# Redesigning an antibody against the PI3K-RBD domain

The target is the PI3K-RBD domain of *Dictyostelium discoideum* phosphatidylinositol 3-kinase 3: PEFFVIRVHLFKNQTKSLRCANNHTAFSLMTILSEKLKNTTPFDPTQYRFLITGINQYVDPNVPLLSVEYIVEKIKRKGEIDLTMVE

The starting binder is an antibody Fv, numbered sequentially along each chain: VH: QVQLQQSGPRLVRPSQTLSLTCAISGDSISSGAHDWSWIRQSPSRGLEWLGRTAFDLLGTNYYAVSVKSRITVNPDTSRNQFTLQLNSVTPEDTALYYCARTHDEIIIEFYFEYWGQGTLVTVSS VL: QSALTQPASVSGSPGQSITISCTGTSSDVGNLDQVSWYQQHPDKAPKVLLYDVNKRASGVSSRFSGSKSGNTASLTISGLQAEDQADYHCSSVTGSRLTVFGGGTKLTVL

Predicted complex (target, then binder):
């Protein structure tokens, strides 16, 4: 099994690095974040989306991140993958 | 019951390559679930993280800026081990070297739960 | 100069509480969201106490707690005991996900 790493920009200028499997969707990762933050910064994961930082493109919450062309190209070029939680 | 067992020479001459091996038992490096690091410790510098190999789709490795030009960390999945190569050593590279495993979670915590026993490497002529 | 600054030494008496600081010295250390603390007794490898600023590693006593404010993370040891005499190291992660360690703090229990 292989993984890739993303950086998620959260509330209050927090960031978290997530180890993503090939089947992780934006919603599944949002759910994982919501559970980790439930005691400090609770939020409803159904009310948020990821925005690809820098190009301001939303990620469909129900598709694997590896189906997003921008993310695949970033992985191939060994670039940083930055996503921002919005809405 | 994860154990990290280090091996390698304890004396290296200046300008040579320092090579150390970390053998893993109780876990599998090929699972891709963990990152594997080398860390060294000296009285003058304290603990210094040197680099890690991480399993990603393209095999990305991360190295400390201070050694980036001289270091290689490689997994050896067939032997369930990983290695450190540090080129062109000087007496400043004399230190106690540790291998370590990063804790495995989807949200990466960047801390070291399991450590090898340590190998004191002296660089002198 | 380490990217994380710790006092060289601290001391306390049994039963007291002590705090060891870990201050980021550059923007490269980020906002200290992922600070870890290690205890190291002589001739032994470091043992993780805390991660993610304030979360205790498995089996670590609740006498150890962590916090941060601004550029400074803190390890607090309450109810100081003789076996707490050791070196203590903080670590953090840069924006490029590189690990950095502080210079270490020797704790003496009087």
């Amino acid at each position: 099994p292989e993984f890739f790493v993303i950086r998620v920009h959260l509330f209050k200028n927090q960031t978290k690095s997530l180890r993503c499997a090939n089947n992780h969707t934006a919603f599944s990762l949002m759910t994982i974040l919501s559970e980790k933050l439930k005691n400090t910064t609770p939020f409803d994961p159904t009310q948020y989306r990821f925005l690809i930082t820098g190009i301001n493109q939303y990620v469909d919450p129900n598709v694997p991140l590896l189906s997003v062309e921008y993310i695949v190209e970033k992985i191939k070029r060994k670039g940083e993958i930055d996503l921002t939680m919005v809405e | 019951q994860v154990q990290l067992q280090q091996s390698g020479p304890r004396l290296v001459r200046p300008s040579q390559t320092l090579s150390l091996t970390c053998a893993i038992s109780g876990d599998s490096i090929s699972s891709g679930a963990h990152d594997w690091s080398w860390i060294r410790q000296s009285p003058s510098r304290g603990l210094e993280w040197l680099g890690r190999t991480a399993f990603d789709l393209l095999g990305t490795n991360y190295y400390a800026v201070s050694v980036k030009s001289r270091i290689t960390v490689n997994p050896d999945t067939s032997r369930n081990q990983f290695t450190l190569q540090l080129n062109s050593v000087t007496p400043e590279d004399t230190a106690l070297y540790y291998c370590a495993r990063t804790h495995d979670e989807i949200i990466i915590e960047f801390y070291f739960e399991y450590w090898g026993q340590g190998t004191l490497v002296t660089v002198s002529s | 100069q380490s990217a994380l600054t710790q006092p060289a030494s601290v001391s306390g008496s049994p039963g007291q509480s002590i705090t060891i600081s870990c201050t980021g010295t550059s923007s490269d250390v980020g906002n200290l969201d992922q600070v870890s603390w290690y205890q190291q007794h002589p001739d032994k490898a470091p043992k993780v106490l805390l991660y993610d600023v304030n979360k205790r590693a498995s089996g670590v006593s609740s006498r150890f707690s962590g916090s941060k404010s601004g550029n400074t993370a803190s390890l607090t040891i309450s109810g100081l005991q003789a076996e707490d005499q050791a070196d203590y190291h903080c670590s953090s992660v840069t924006g490029s996900r590189l690990t950095v360690f502080g210079g270490g703090t020797k704790l003496t229990v009087l």

The site centers on a target strand running through Lys16, Ser17, Leu18 and Arg19. The antibody's CDR-H3 loop hydrogen-bonds to its backbone and reaches a neighboring helix carrying Ile32, Leu33 and Lys36, while CDR-H2 covers a patch around target Phe4 and Ile75. All structures and binding outcomes here are computed, not measured.

## Trial 1: heavy-chain L58A/I107V, light-chain G95L

With heavy-chain L58A/I107V and light-chain G95L, binding is expected to increase over the starting design. Ala58 only grazes target Ile75 and Lys78, where leucine rests firmly. Val107 keeps target Lys16 and Lys36 but gives up Leu18, Ile32 and Leu33, and Leu95 retains glycine's backbone hydrogen bond to target Arg7. These sparser contacts don't explain the gain. All three mutations carry forward.

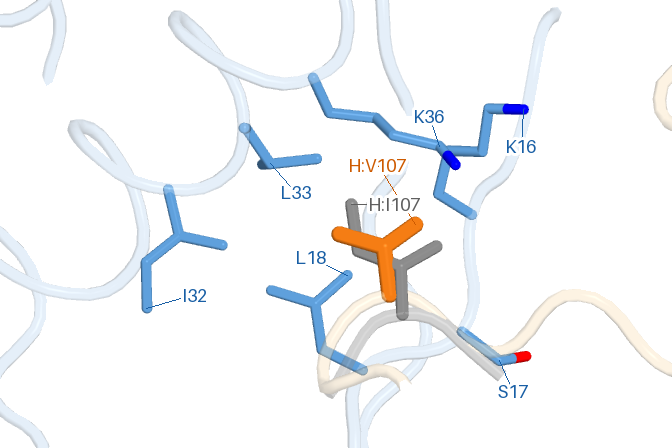
Heavy-chain I107V, with the old side chain gray, the new one orange and target residues including Lys16, Leu18 and Lys36 blue. Dashes in these pictures mark polar contacts in a single prediction; some don't hold up in repeat predictions, and the text doesn't count them.

## Trial 2: heavy-chain V107I

Once heavy-chain V107I is made, the antibody is predicted to bind more loosely. Isoleucine regains target Leu18, Ile32 and Leu33, yet the added contact doesn't pay. Perhaps its extra carbon crowds the space between strand and helix. This reversal isolates valine as helpful, and Val107 stays.

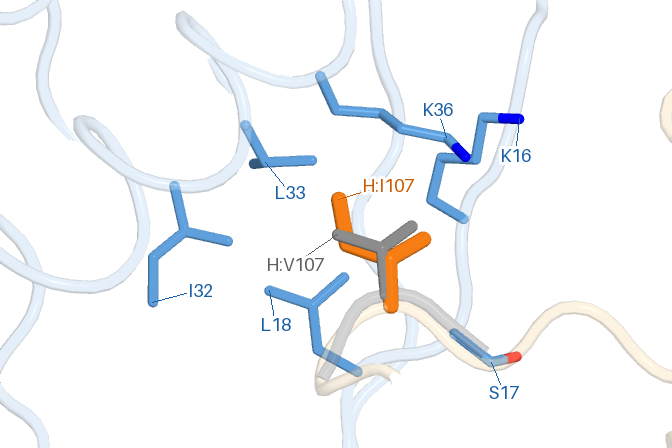
Heavy-chain V107I among target Lys16, Leu18, Ile32, Leu33 and Lys36.

## Trial 3: heavy-chain I108V

The binder bearing heavy-chain I108V is predicted to engage the target far less tightly than the running best. Valine keeps the backbone hydrogen bond to target Ser17 and still lies along that strand, but no longer reaches Val5. Neighboring heavy-chain Val107 also loses target Lys16. Reduced packing may matter in this version of the loop, though it hardly explains so large a drop. Ile108 stays.

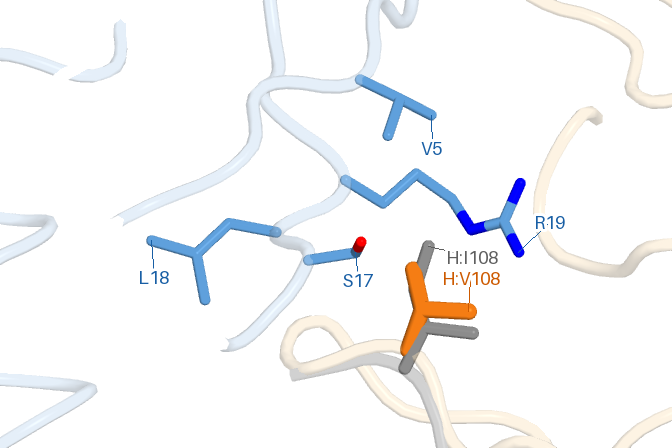
Heavy-chain I108V beside target Val5, Ser17, Leu18 and Arg19.

## Trial 4: heavy-chain V107Y

My read on heavy-chain V107Y: probably a large loss in predicted affinity. Valine nestles against target Lys16 and Lys36, whereas the tyrosine variant cannot be placed reliably. An aromatic ring may simply be too big here, and valine is retained.

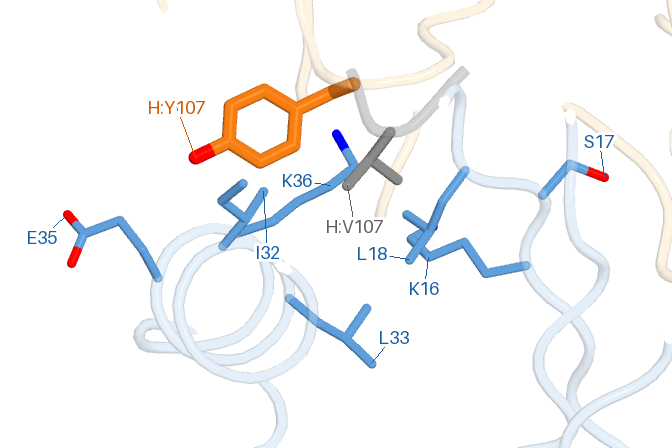
Heavy-chain V107Y near target Lys16, Ile32, Glu35 and Lys36.

## Trial 5: heavy-chain I106V/I108V/E109D

If heavy-chain I106V/I108V/E109D goes ahead, the running best is expected to be roughly matched. Val106 preserves isoleucine's contacts with target Arg19, His24 and Ile32, and Asp109 preserves glutamate's salt bridge to target Lys36. Val108 touches only target Ser17.

The cost of I108V therefore seems to depend on context. One possible compensation is that heavy-chain Asp56 now hydrogen-bonds to the backbone of target Val5. None of these mutations is kept.

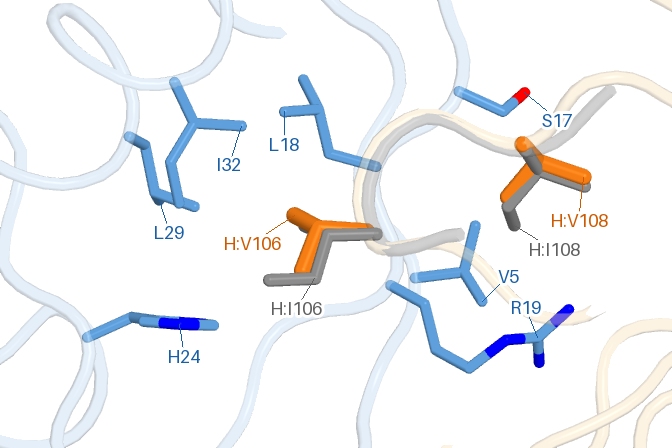
Heavy-chain I106V/I108V with target Val5, Ser17, Arg19, His24 and Ile32.

## Trial 6: heavy-chain T60R

If you make heavy-chain T60R, predicted binding goes up slightly. Threonine has no lasting target contact, while the longer arginine lies against target Lys78 and hydrogen-bonds to the backbone of Gly79. That reach may account for the small gain, and Arg60 joins the running best.

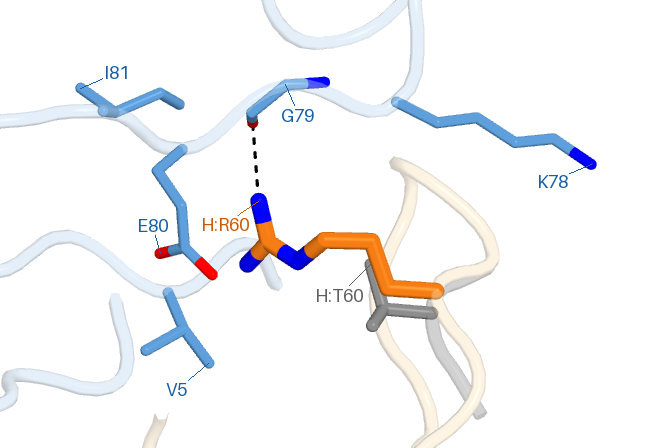
Heavy-chain T60R beside target Lys78, Gly79 and Glu80.

## Trial 7: heavy-chain S31F

With heavy-chain S31F, binding is expected to stay level. Serine merely brushes target Pro1 and Phe3, and phenylalanine finds no stable partner. This edge position seems to offer a ring nowhere to bury itself, and Ser31 remains.

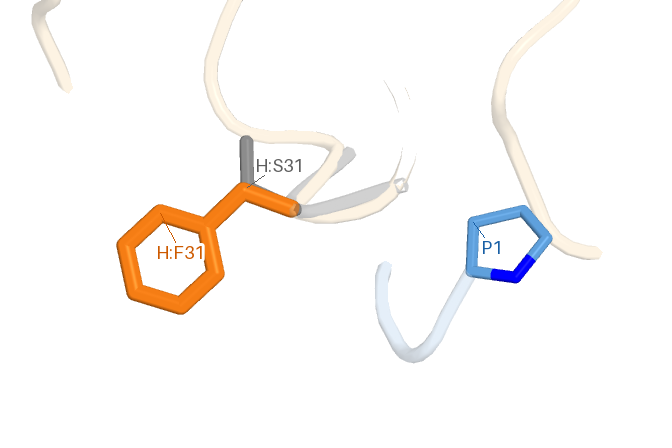
Heavy-chain S31F near target Pro1.

## Trial 8: heavy-chain I106A

Once heavy-chain I106A is introduced, the antibody is predicted to bind more loosely. The backbone hydrogen bond to target Arg19 survives, but alanine cannot reach His24 or Ile32. Nearby, heavy-chain Ile108 loses target Leu18 and heavy-chain Phe110 loses target Ser17. A branched side chain at 106 probably helps seat the loop, so Ile106 stays.

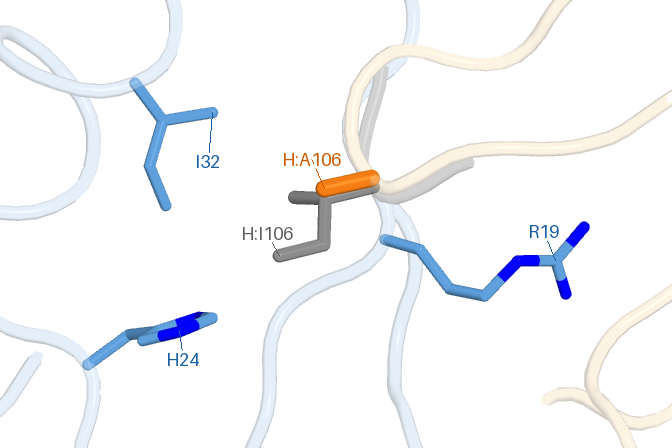
Heavy-chain I106A with target Arg19, His24 and Ile32.

## Trial 9: light-chain K55T/R97D

The binder bearing light-chain K55T/R97D is predicted to engage the target more tightly than the running best. Thr55 makes no lasting contact but removes a positive charge from beside target Lys36. Arg97 bridges to target Glu80 while sitting near the like-charged Arg7; Asp97 instead forms a salt bridge with Arg7 and a hydrogen bond to target Ser17. Heavy-chain Asp104 also gains a salt bridge to target Arg19.

Less repulsion from this basic surface is a plausible cause, though the trial cannot separate the mutations. Both carry forward.

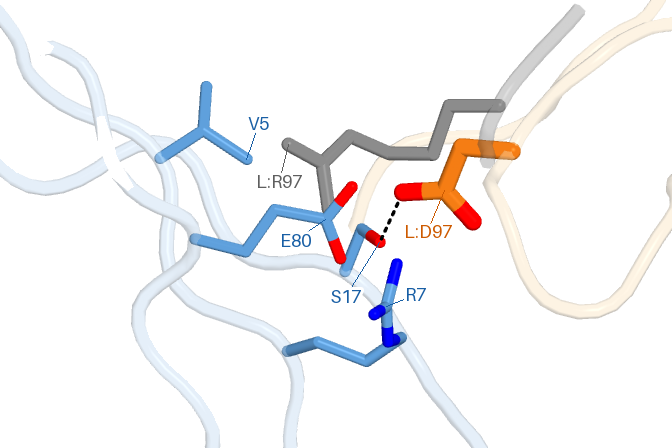
Light-chain R97D among target Arg7, Ser17 and Glu80.

## Trial 10: heavy-chain A58M/F110T

My read on heavy-chain A58M/F110T: probably a loss in predicted affinity. Met58 keeps alanine's contact with target Ile75 and adds Ile81, but Thr110 gives up phenylalanine's contact with target Ser17. Heavy-chain Arg52 also ends up near the like-charged target Arg19. Either mutation could be responsible, and neither is kept.

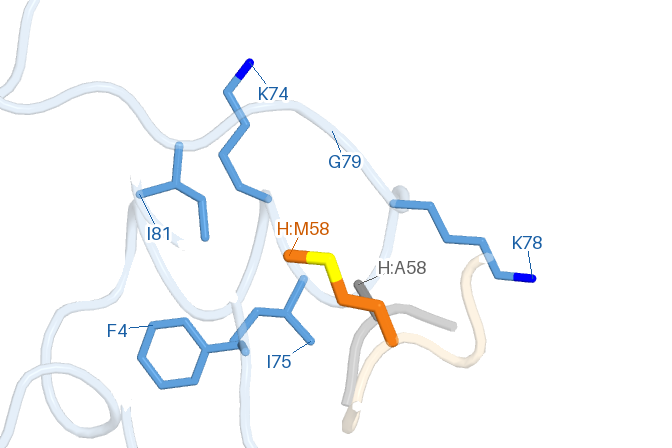
Heavy-chain A58M near target Phe4, Ile75 and Ile81.

## Trial 11: light-chain D97R

If light-chain D97R goes ahead, it is expected to match the running best. Arginine trades aspartate's bonds to target Arg7 and Ser17 for contact with Val5 and a salt bridge to Glu80, again sitting near Arg7's positive charge. Either charge thus finds a partner, which suggests that light-chain K55T supplies much of the earlier gain. Asp97 remains.

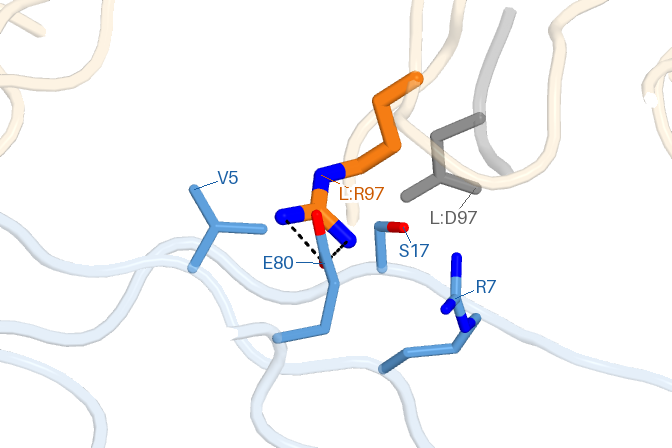
Light-chain D97R among target Val5, Arg7, Ser17 and Glu80.

## Trial 12: light-chain Q34E

If you make light-chain Q34E, predicted binding stays put. Glutamine skims target Thr15, while glutamate forms a salt bridge to target Lys16. That lysine already has a partner in light-chain Asp52, so another acid may add little. The mutation is dropped.

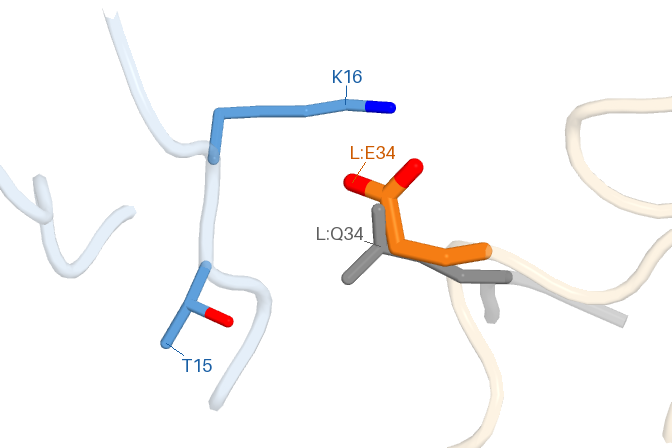
Light-chain Q34E beside target Thr15 and Lys16.

## Trial 13: heavy-chain R60T/I106V, light-chain S96D

With heavy-chain R60T/I106V and light-chain S96D, binding is expected to stay level. Thr60 lets go of target Lys78, and Asp96 swaps a faint contact with target Arg7 for a place near the like-charged Glu80. Val106 again reproduces isoleucine's contacts, suggesting that valine is large enough there. The running best is unchanged.

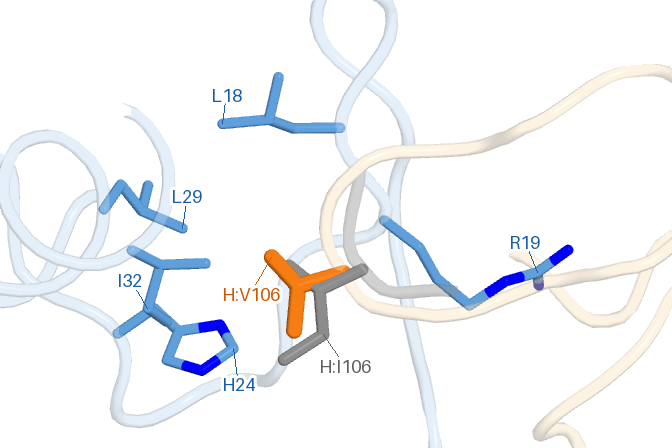
Heavy-chain I106V with target Arg19, His24 and Ile32.

## Trial 14: heavy-chain E105D/I106V/V107G

Once heavy-chain E105D/I106V/V107G is made, the antibody is predicted to bind far more loosely. Gly107 replaces valine's packing against target Lys16, Leu33 and Lys36 with a backbone hydrogen bond to Lys36. Val106 loses target Ile32 and its backbone bond to Arg19, and Asp105 loses a glancing contact with that arginine.

The binder also shifts, breaking the backbone bond between heavy-chain Leu57 and target Phe3. Flexible glycine is the likeliest cause, though it isn't tested alone. The set is discarded.

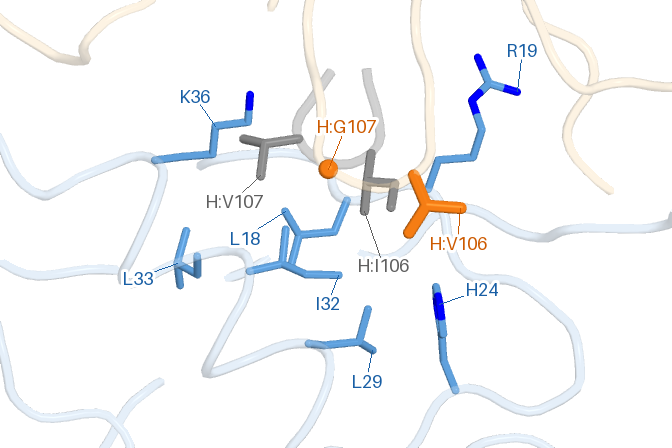
Heavy-chain I106V/V107G with target Arg19, His24, Ile32, Leu33 and Lys36.

## Trial 15: heavy-chain A58R, light-chain N31G

The binder bearing heavy-chain A58R and light-chain N31G is predicted to engage about as tightly as the running best. Arg58 keeps target Ile75 and adds Lys78, a hydrogen bond to Gly79's backbone and a salt bridge to Glu80. Gly31 sheds faint contacts with target Lys12, Asn13 and Gln14. The effects may cancel or both be small, and neither mutation is kept.

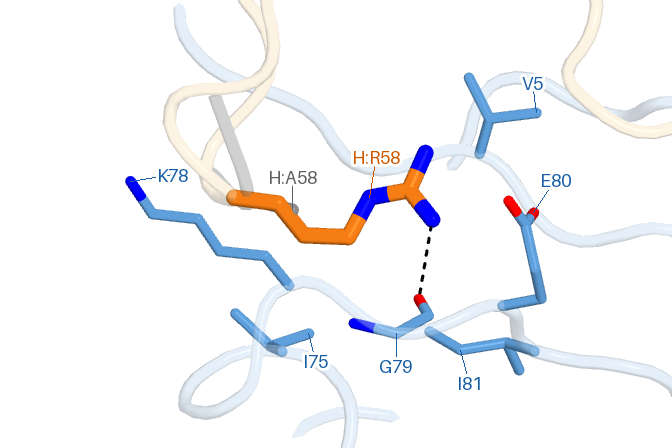
Heavy-chain A58R beside target Ile75, Lys78, Gly79 and Glu80.

## Trial 16: heavy-chain R60T

My read on heavy-chain R60T: probably no real difference in predicted affinity. Threonine loses the contact with target Lys78, apparently at little cost, which fits arginine's originally slim advantage. Arg60 stays but looks optional.

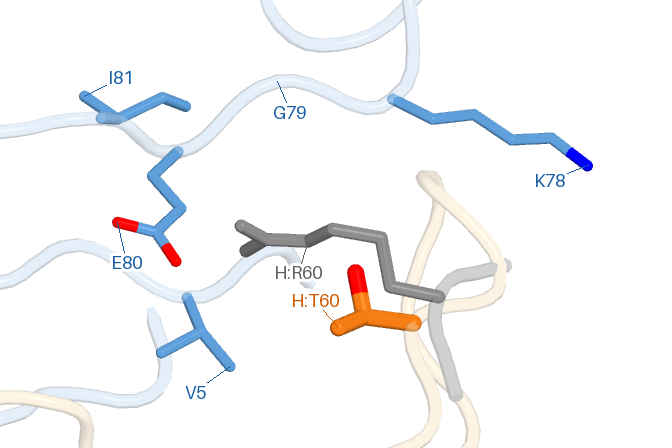
Heavy-chain R60T beside target Lys78, Gly79 and Glu80.

## Trial 17: heavy-chain D35Y

If heavy-chain D35Y goes ahead, the running best is expected to be matched. Tyrosine forfeits the salt bridge to target Arg19 and finds no steady contact of its own. Heavy-chain Phe55 and the backbone of Ala33 engage that arginine instead, possibly compensating. Asp35 remains.

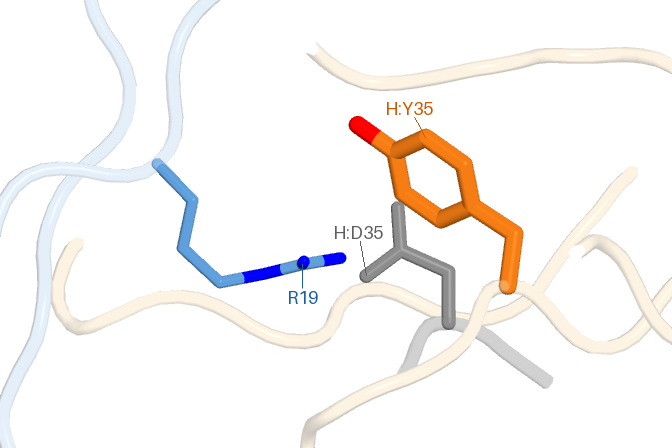
Heavy-chain D35Y near target Arg19.

## Trial 18: heavy-chain F110A

If you make heavy-chain F110A, predicted binding goes down sharply. Alanine loses the ring's contact with target Ser17, and heavy-chain Val107 loses target Lys16. As in the variant containing F110T, heavy-chain Arg52 sits close to target Arg19. The ring probably braces the surrounding interface as well as touching the strand. Phe110 stays.

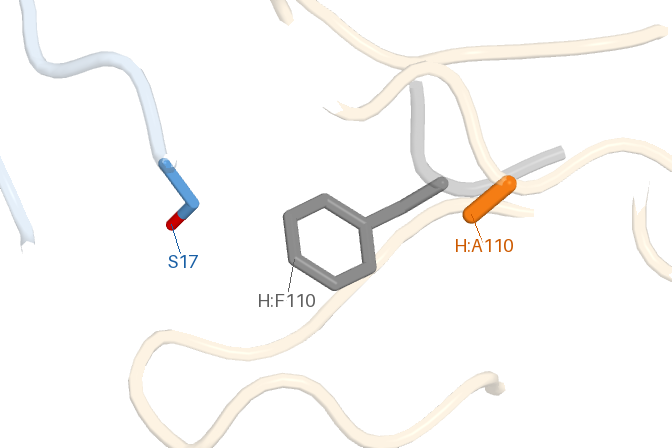
Heavy-chain F110A beside target Ser17.

## The resulting design

The overall best comes from trial 9 and carries heavy-chain L58A/T60R/I107V and light-chain K55T/G95L/R97D. It is predicted to bind far better than the start, with moderate confidence in the modelled interface.

Its sequence: VH: QVQLQQSGPRLVRPSQTLSLTCAISGDSISSGAHDWSWIRQSPSRGLEWLGRTAFDLAGRNYYAVSVKSRITVNPDTSRNQFTLQLNSVTPEDTALYYCARTHDEIVIEFYFEYWGQGTLVTVSS VL: QSALTQPASVSGSPGQSITISCTGTSSDVGNLDQVSWYQQHPDKAPKVLLYDVNTRASGVSSRFSGSKSGNTASLTISGLQAEDQADYHCSSVTLSDLTVFGGGTKLTVL

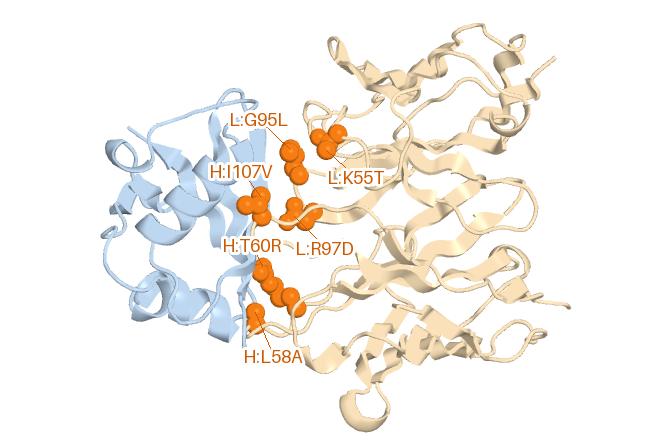
The final complex, with the target pale blue, the binder pale orange and side chains that differ from the start as orange spheres.

## What this target wants

The predictions favor a CDR-H3 that pairs its backbone with target Ser17 and Arg19 and presents well-sized hydrophobic side chains. On the heavy chain, that means isoleucine or probably valine at 106, valine at 107, isoleucine as the safer choice at 108, and phenylalanine at 110. Heavy-chain Leu57 holds the target's N-terminal stretch, though no substitution tests it.

Around this core, the models pair acidic binder residues with target Arg7, Lys16, Arg19 and Lys36, and appear to prefer an uncharged light-chain position 55. Individual salt bridges look negotiable, and light-chain 97 accepts either charge.

The predictions disfavor alanine at heavy-chain 106 or 110, and isoleucine, tyrosine or probably glycine at 107. Added contacts at the rim bring little computed benefit, so the fit of the central loop comes first.